# Substitutions at the interface of a nanobody with the ribonuclease VapC

VapC is a bacterial ribonuclease, the toxin of VapBC toxin–antitoxin systems. The site considered here is largely helical, with exposed leucines bordered by charged side chains and loops.

The target sequence is: MKLKLLADSSVWIEHLRKADDELSRALGAKQIYVHQAVIGELACGTLARRAEVLTRLMHLSELPDATFGELLALIDRRKLWGRGLSWVDVQLLGAALLAGAKVWTHDRPLRRVAQELGVDYEGPD

The starting nanobody is: DVQLQASGGGSVQAGGSLRLSCVASQNLSDFIVIGWYRQVPGSQRERVALIFDKSEYYAGSVEGRFTISRDNAKNSIYLQMNNLKPEDSAVYYCRAHENGDYWGQGTQVTVSS

Backbone model:
């Protein structure tokens, strides 16, 4: 199965502020996917060349979403509450589980949960 | 480690039915995702049907024709495939995910017109 990477806002923000060799390589290999919730988070922030950046993000491939009910069930069954996760984080975890993708993040709470669920990506850091 | 053994493939005329089975080496009740993918030579594996918690998820091309189910007492996942079409021809792989991904060896489905 080809590696599919689903990067959260922390990874995208770092790349947009300064070129990230690993992210750039993964983009060239068509391994990077984006979740609409992450695009929304980035859109709420301050973006240099805002229109260009958002247009490029909207052109990346998307993965199937888990439903609202599935995500609530995931939180309950895997006891994900109270762990510093945002709703966007839970959406990423659900999409990764459905697609067999890996979550790429610099956020420690999200990384820990992704590891517990077997969907983490360990970059070359 | 979880081992998955897929079976039930075969040749069938268009409009026919097949039932795929996947037997796991351990109980599947704690798995987050279980289900079926398929692959045509030269293409990537595509999702066919999954169970995520209590919800069933189907690819649009198979919705209404395929039914996924499981029997936890038999450590088994099933795919009932009705009204088969030539474009359903592929190797079908079962998948189970808990804290790692596990895949069956595949079973060939061939649908002739």
């Amino acid at each position: 199965m080809k590696l599919k990477l689903l990067a959260d806002s922390s990874v995208w923000i770092e790349h947009l502020r300064k070129a990230d060799d690993e992210l750039s390589r993964a983009l060239g290999a068509k391994q990077i996917y984006v979740h609409q919730a992450v695009i929304g988070e980035l859109a709420c922030g301050t973006l240099a060349r805002r229109a260009e950046v958002l247009t490029r993000l909207m052109h990346l491939s998307e993965l199937p979403d888990a439903t609202f009910g599935e995500l609530l069930a995931l939180i309950d069954r895997r006891k994900l509450w109270g762990r510093g996760l945002s709703w966007v984080d839970v959406q990423l975890l659900g999409a990764a589980l459905l697609a067999g993708a890996k979550v790429w993040t610099h956020d420690r709470p999200l990384r820990r949960v992704a590891q517990e669920l077997g969907v983490d990506y360990e970059g070359p850091d | 480690d979880v081992q998955l053994q897929a079976s039930g493939g075969g040749s069938v005329q268009a409009g026919g039915s097949l039932r795929l089975s996947c037997v796991a080496s351990q109980n599947l009740s704690d798995f987050i995702v279980i289900g079926w993918y398929r692959q045509v030579p030269g293409s990537q594996r595509e999702r066919v049907a999954l169970i995520f918690d209590k919800s069933e998820y189907y690819a649009g091309s198979v919705e209404g024709r395929f039914t996924i189910s499981r029997d936890n007492a038999k450590n088994s996942i099933y795919l009932q495939m009705n009204n088969l079409k030539p474009e359903d021809s592929a190797v079908y792989y079962c998948r189970a995910h808990e804290n790692g991904d596990y895949w069956g060896q595949g079973t060939q489905v061939t649908v002739s017109s």

Residues are numbered sequentially along each chain, not by an antibody scheme. Initially, the binder's CDR1 lies against target R77, R78 and L97, its CDR2 against E70 and L98, and its CDR3 against L97, L117 and G118. All structures and outcomes are computed predictions, and none has been measured in the laboratory. Each design makes one substitution in the template, the best binder so far, and is compared with it.

## L50G

L50, in CDR2, rests against target L98. With glycine in its place, the nanobody is predicted to bind worse. No reliable pose emerges, but removing the side chain probably uncovers part of the hydrophobic surface.

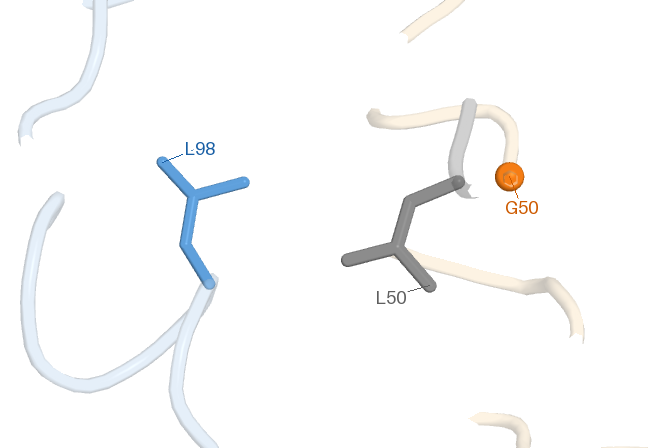
L50G laid onto the template's pose beside target L98, with the old side chain gray, the new one orange and the target blue. Dashes in these pictures mark polar contacts in a single prediction; the description keeps to bonds found in a majority of the models.

## H97Y

H97, in CDR3, touches target L97 and G118 and hydrogen-bonds to the L117 backbone. The tyrosine variant is expected to bind more loosely than the template. Its placement is uncertain; the larger ring may be unable to preserve that hydrogen bond.

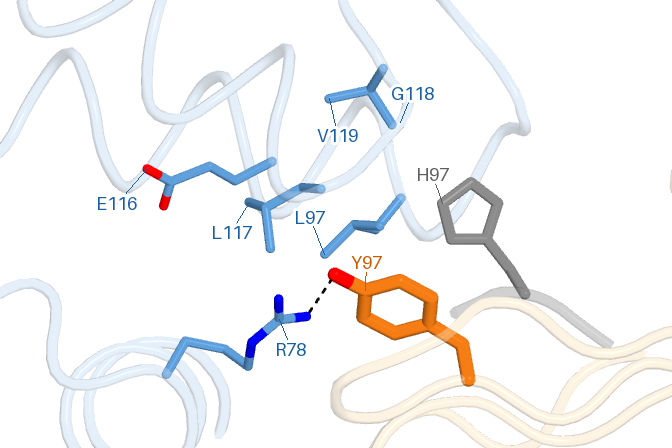
H97Y near target L97, L117 and G118.

## S29D

S29, in CDR1, hydrogen-bonds through its backbone to target R77. For S29D, predicted binding rises, and this design becomes the template. D29 only grazes R77, while binder D30 loses its bond to target R78 and binder H97 its contact with G118. The contacts do not explain the gain, though attraction between the aspartate and the target's arginines may contribute.

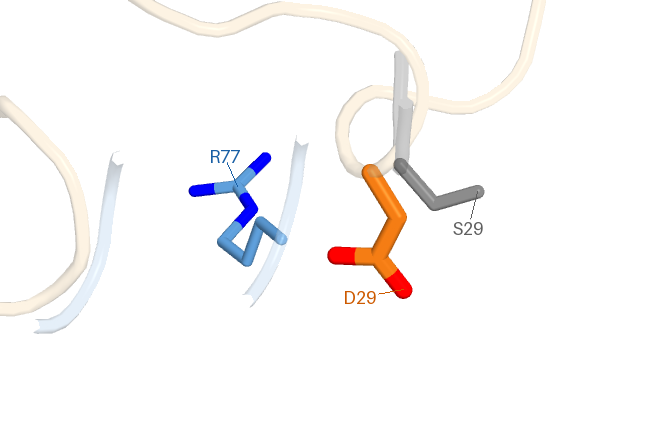
S29D beside target R77.

## I32L

I32, in CDR1, sits against target R78 and L97. With leucine installed, the model predicts an inferior binder. L32 touches R77 and R78 but leaves L97, suggesting that isoleucine's branching is better shaped to reach the hydrophobic surface.

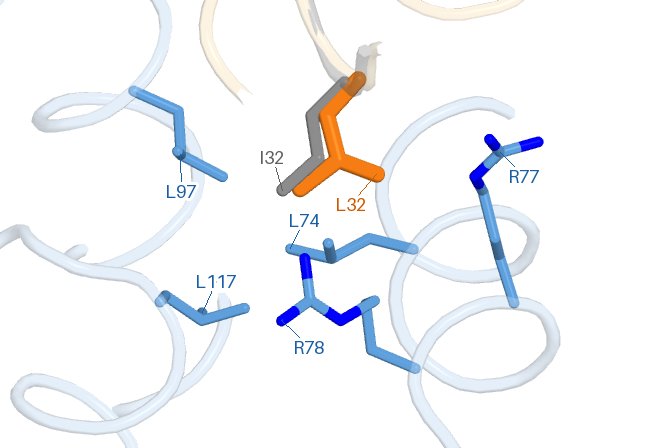
I32L among target R77, R78 and L97.

## F52Y

F52, in CDR2, contacts target A66, E70 and L98. With tyrosine in place, the nanobody is expected to bind less well. Y52 merely brushes target E70, L74 and L97, perhaps because the added hydroxyl keeps the ring from seating.

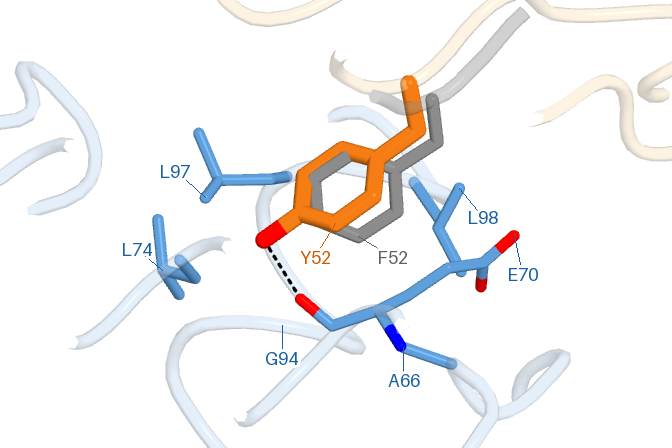
F52Y near target E70, L74, L97 and L98.

## S55W

S55, in CDR2, lies against target E70 and hydrogen-bonds to it. The tryptophan variant is modelled as far looser than the template. It has no dependable pose, and the bulky indole probably crowds the target helix.

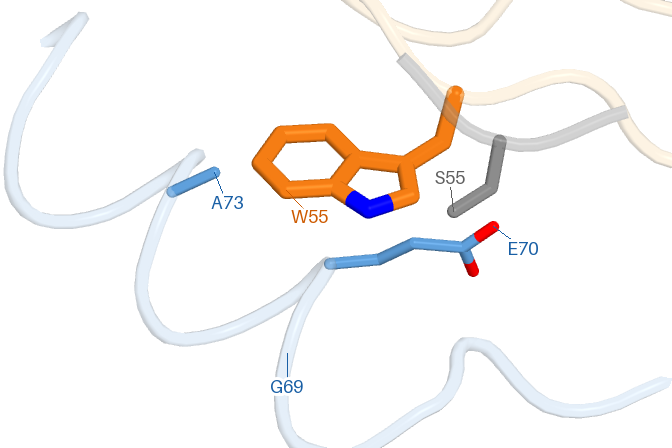
S55W beside target G69, E70 and A73.

## R95M

R95, in CDR3, hydrogen-bonds to the backbone of target L97 and L98. The prediction for R95M is stronger binding, and it joins S29D in the template. M95 makes no consistent target contact; in the framework, Y37 gains contact with target M1 and R47 loses contact with target P64. The benefit may be indirect, perhaps from removing a charge that is costly to bury beside leucines.

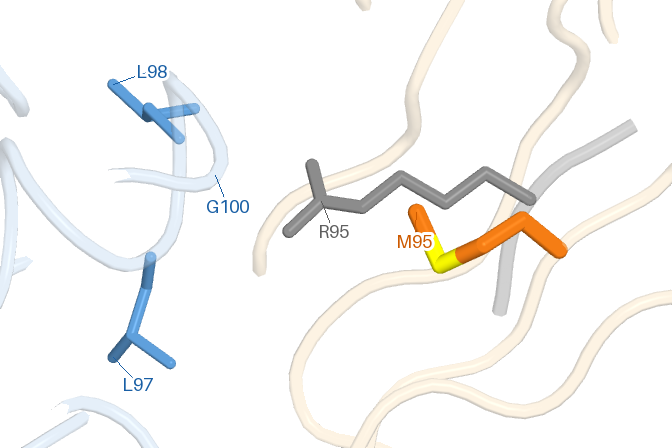
R95M near target L97, L98 and G100.

## F52K

In the new template, F52 still meets target A66, E70 and L98. Installing lysine gives a much inferior binder in the prediction. The complex cannot be placed with confidence, plausibly because a flexible, charged chain is a poor replacement for a ring against nonpolar surface.

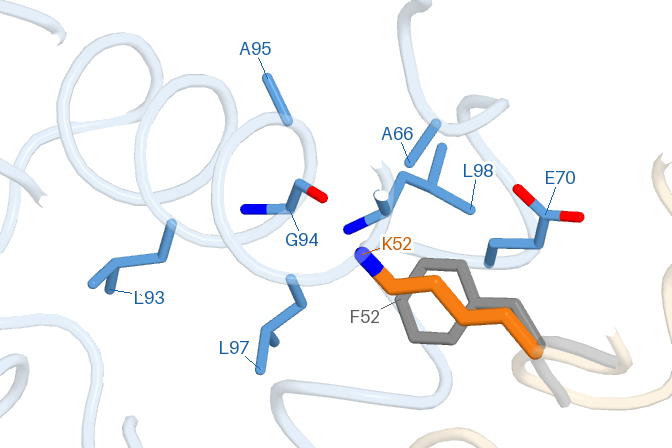
F52K laid onto the template's pose near target A66, E70 and L98.

## Y57F

Y57, in CDR2, touches target E70 and L98 and hydrogen-bonds to E70. With phenylalanine in place, the nanobody is predicted to bind far worse. No trustworthy pose results. Since only the hydroxyl is removed, a polar interaction with E70 appears important here.

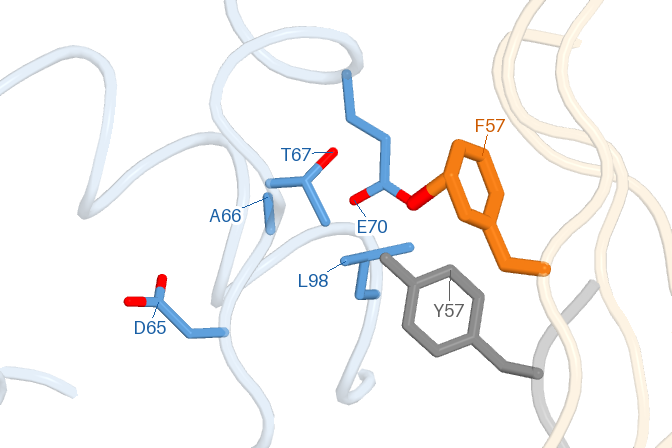
Y57F beside target E70 and L98.

## F52M

Methionine replaces the F52 ring that lies against target A66, E70 and L98. The variant is computed to bind more loosely than the template. M52 keeps L98 and reaches target L74 but gives up A66 and E70, so hydrophobicity alone seems insufficient.

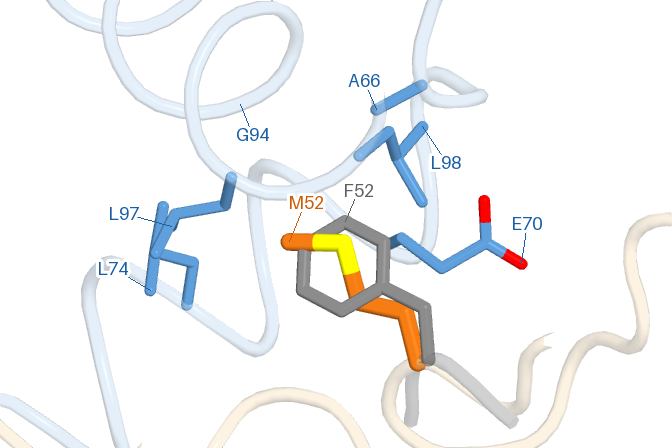
F52M among target A66, E70, L74 and L98.

## Y57D

Aspartate replaces Y57, which bonds to target E70 and leans on L98. Predicted binding falls sharply. Although the pose is unresolved, the likely cause is that a hydrogen-bond donor gives way to a short acid that repels E70.

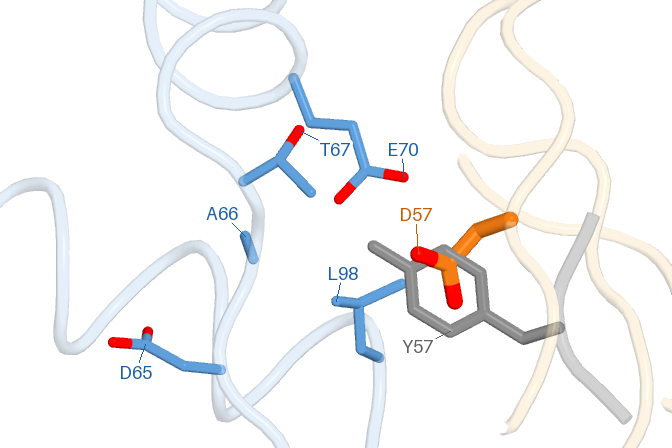
Y57D near target D65, E70 and L98.

## I32S

Serine takes the place of I32, the neighbour of target R78 and L97. The expected result is a markedly inferior binder. No convincing pose is found; a small polar residue presumably leaves the space beside L97 unfilled.

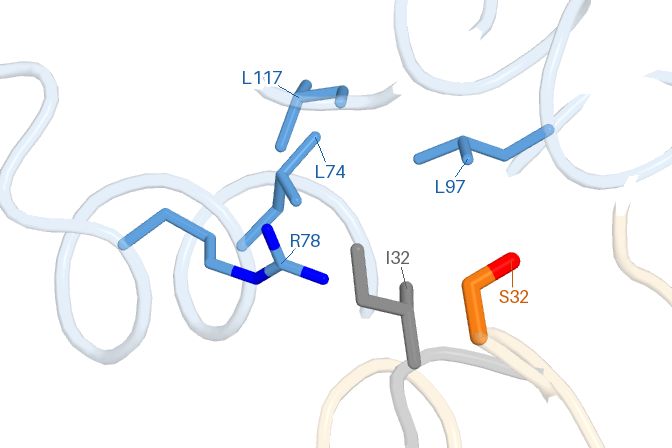
I32S near target L74, R78 and L97.

## F52I

Isoleucine replaces F52 at its contact with target A66, E70 and L98. With this substitution, the nanobody is modelled to bind much worse. Its position on the target is uncertain, but a β-branched chain probably cannot reproduce the ring's reach and flat face.

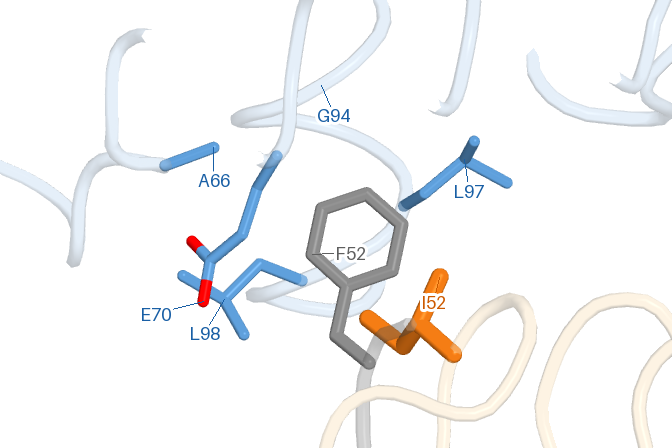
F52I beside target A66, E70 and L98.

## S55K

Lysine replaces S55, which touches and hydrogen-bonds to target E70. Predicted binding is about on par with the template, which keeps its serine. K55 still lies against E70 without the hydrogen bond. Opposite charge may offset that loss, and lysine can bend aside more easily than tryptophan.

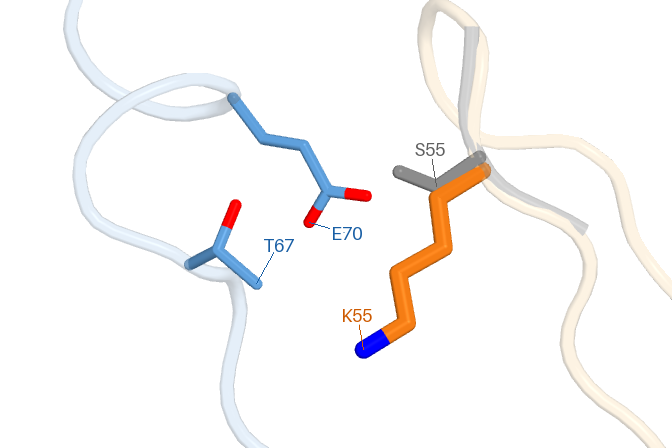
S55K beside target T67 and E70.

## I32N

Asparagine replaces I32 against target R78 and L97. Computed binding goes down. N32 hydrogen-bonds to R77 and R78 and stays against R78, but loses L97. Binder N99 also gains a bond to R78, while binder Q44 loses one to the target K2 backbone. The new bonds may explain why asparagine is tolerated better than serine, yet they apparently cannot replace the hydrophobic contact.

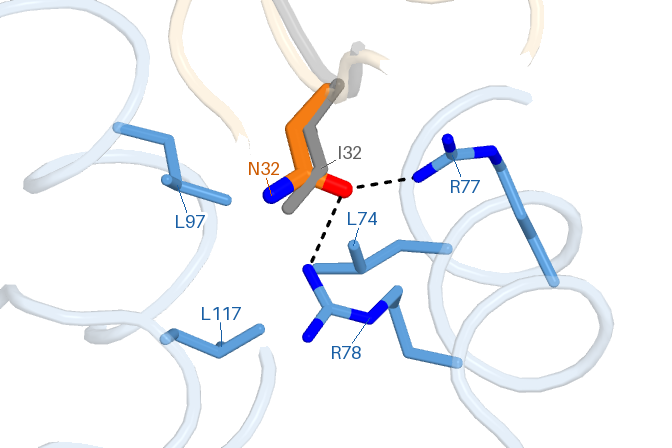
I32N among target R77, R78 and L97.

## F52L

Leucine replaces F52, which spans target A66, E70 and L98. With it installed, a far inferior binder is predicted. L52 retains only L98, again suggesting that the site needs the breadth of a phenyl ring.

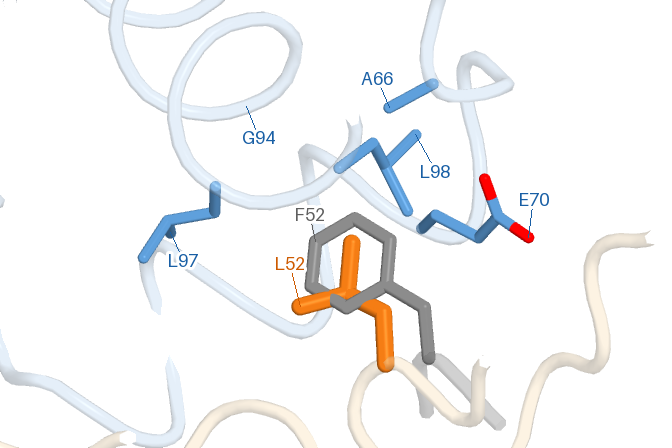
F52L near target A66, E70 and L98.

## Y57R

Arginine replaces Y57, the partner of target E70 and L98. With Y57R in place, the nanobody is predicted to bind better, and the substitution enters the template. R57 forms a salt bridge with E70, hydrogen-bonds to the target D65 backbone and keeps contact with L98. Binder D53 gains a salt bridge with target R77, while F52 loses target A66. Arginine probably succeeds by offering E70 the donor that phenylalanine and aspartate lack, together with a complementary charge.

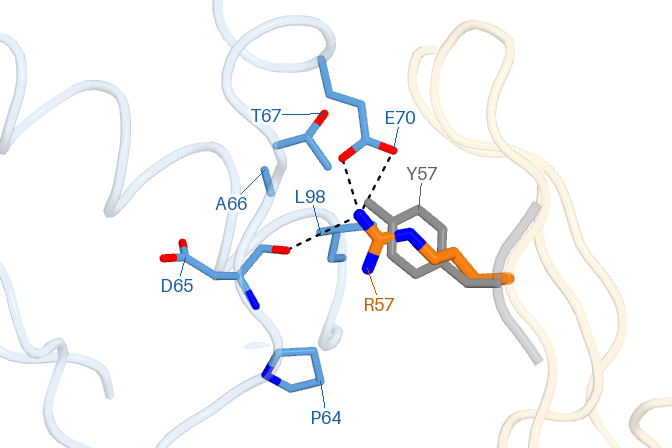
Y57R among target D65, E70 and L98.

## S29D+Y57R+R95M

The best design carries S29D+Y57R+R95M. It is predicted to bind far better than the starting nanobody, although confidence in its modelled interface is only moderate.

Its sequence is: DVQLQASGGGSVQAGGSLRLSCVASQNLDDFIVIGWYRQVPGSQRERVALIFDKSERYAGSVEGRFTISRDNAKNSIYLQMNNLKPEDSAVYYCMAHENGDYWGQGTQVTVSS

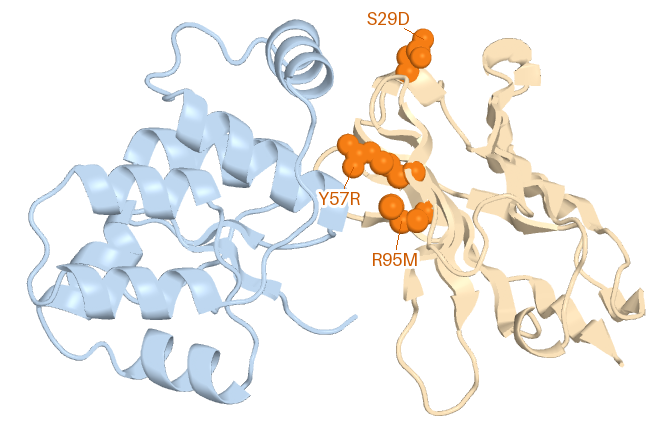
The final complex, with the target pale blue, the binder pale orange and the side chains of S29D+Y57R+R95M as orange spheres.

## What VapC wants from a binder

The predictions favor closely fitted hydrophobic side chains over target L97 and L98. Binder position 32 does best with isoleucine and position 52 with phenylalanine, and even conservative replacements fare worse. L50 and H97 are also worth keeping, though each is compared with only one alternative.

Around this patch, the predictions favor complementary charge. Position 57 needs a long hydrogen-bond donor facing target E70, preferably arginine. Aspartate suits position 29 near target R77, which also pairs with binder D53. Position 55 accepts serine or lysine, and position 95 prefers methionine to arginine despite the loss of hydrogen bonds.

The changes to avoid are reshaping the side chains at 32 and 52, placing tryptophan's bulk at 55, and leaving 57 acidic or without a donor. Added hydrogen bonds do not by themselves improve predicted binding, particularly when they come at the expense of contact with the target's leucines.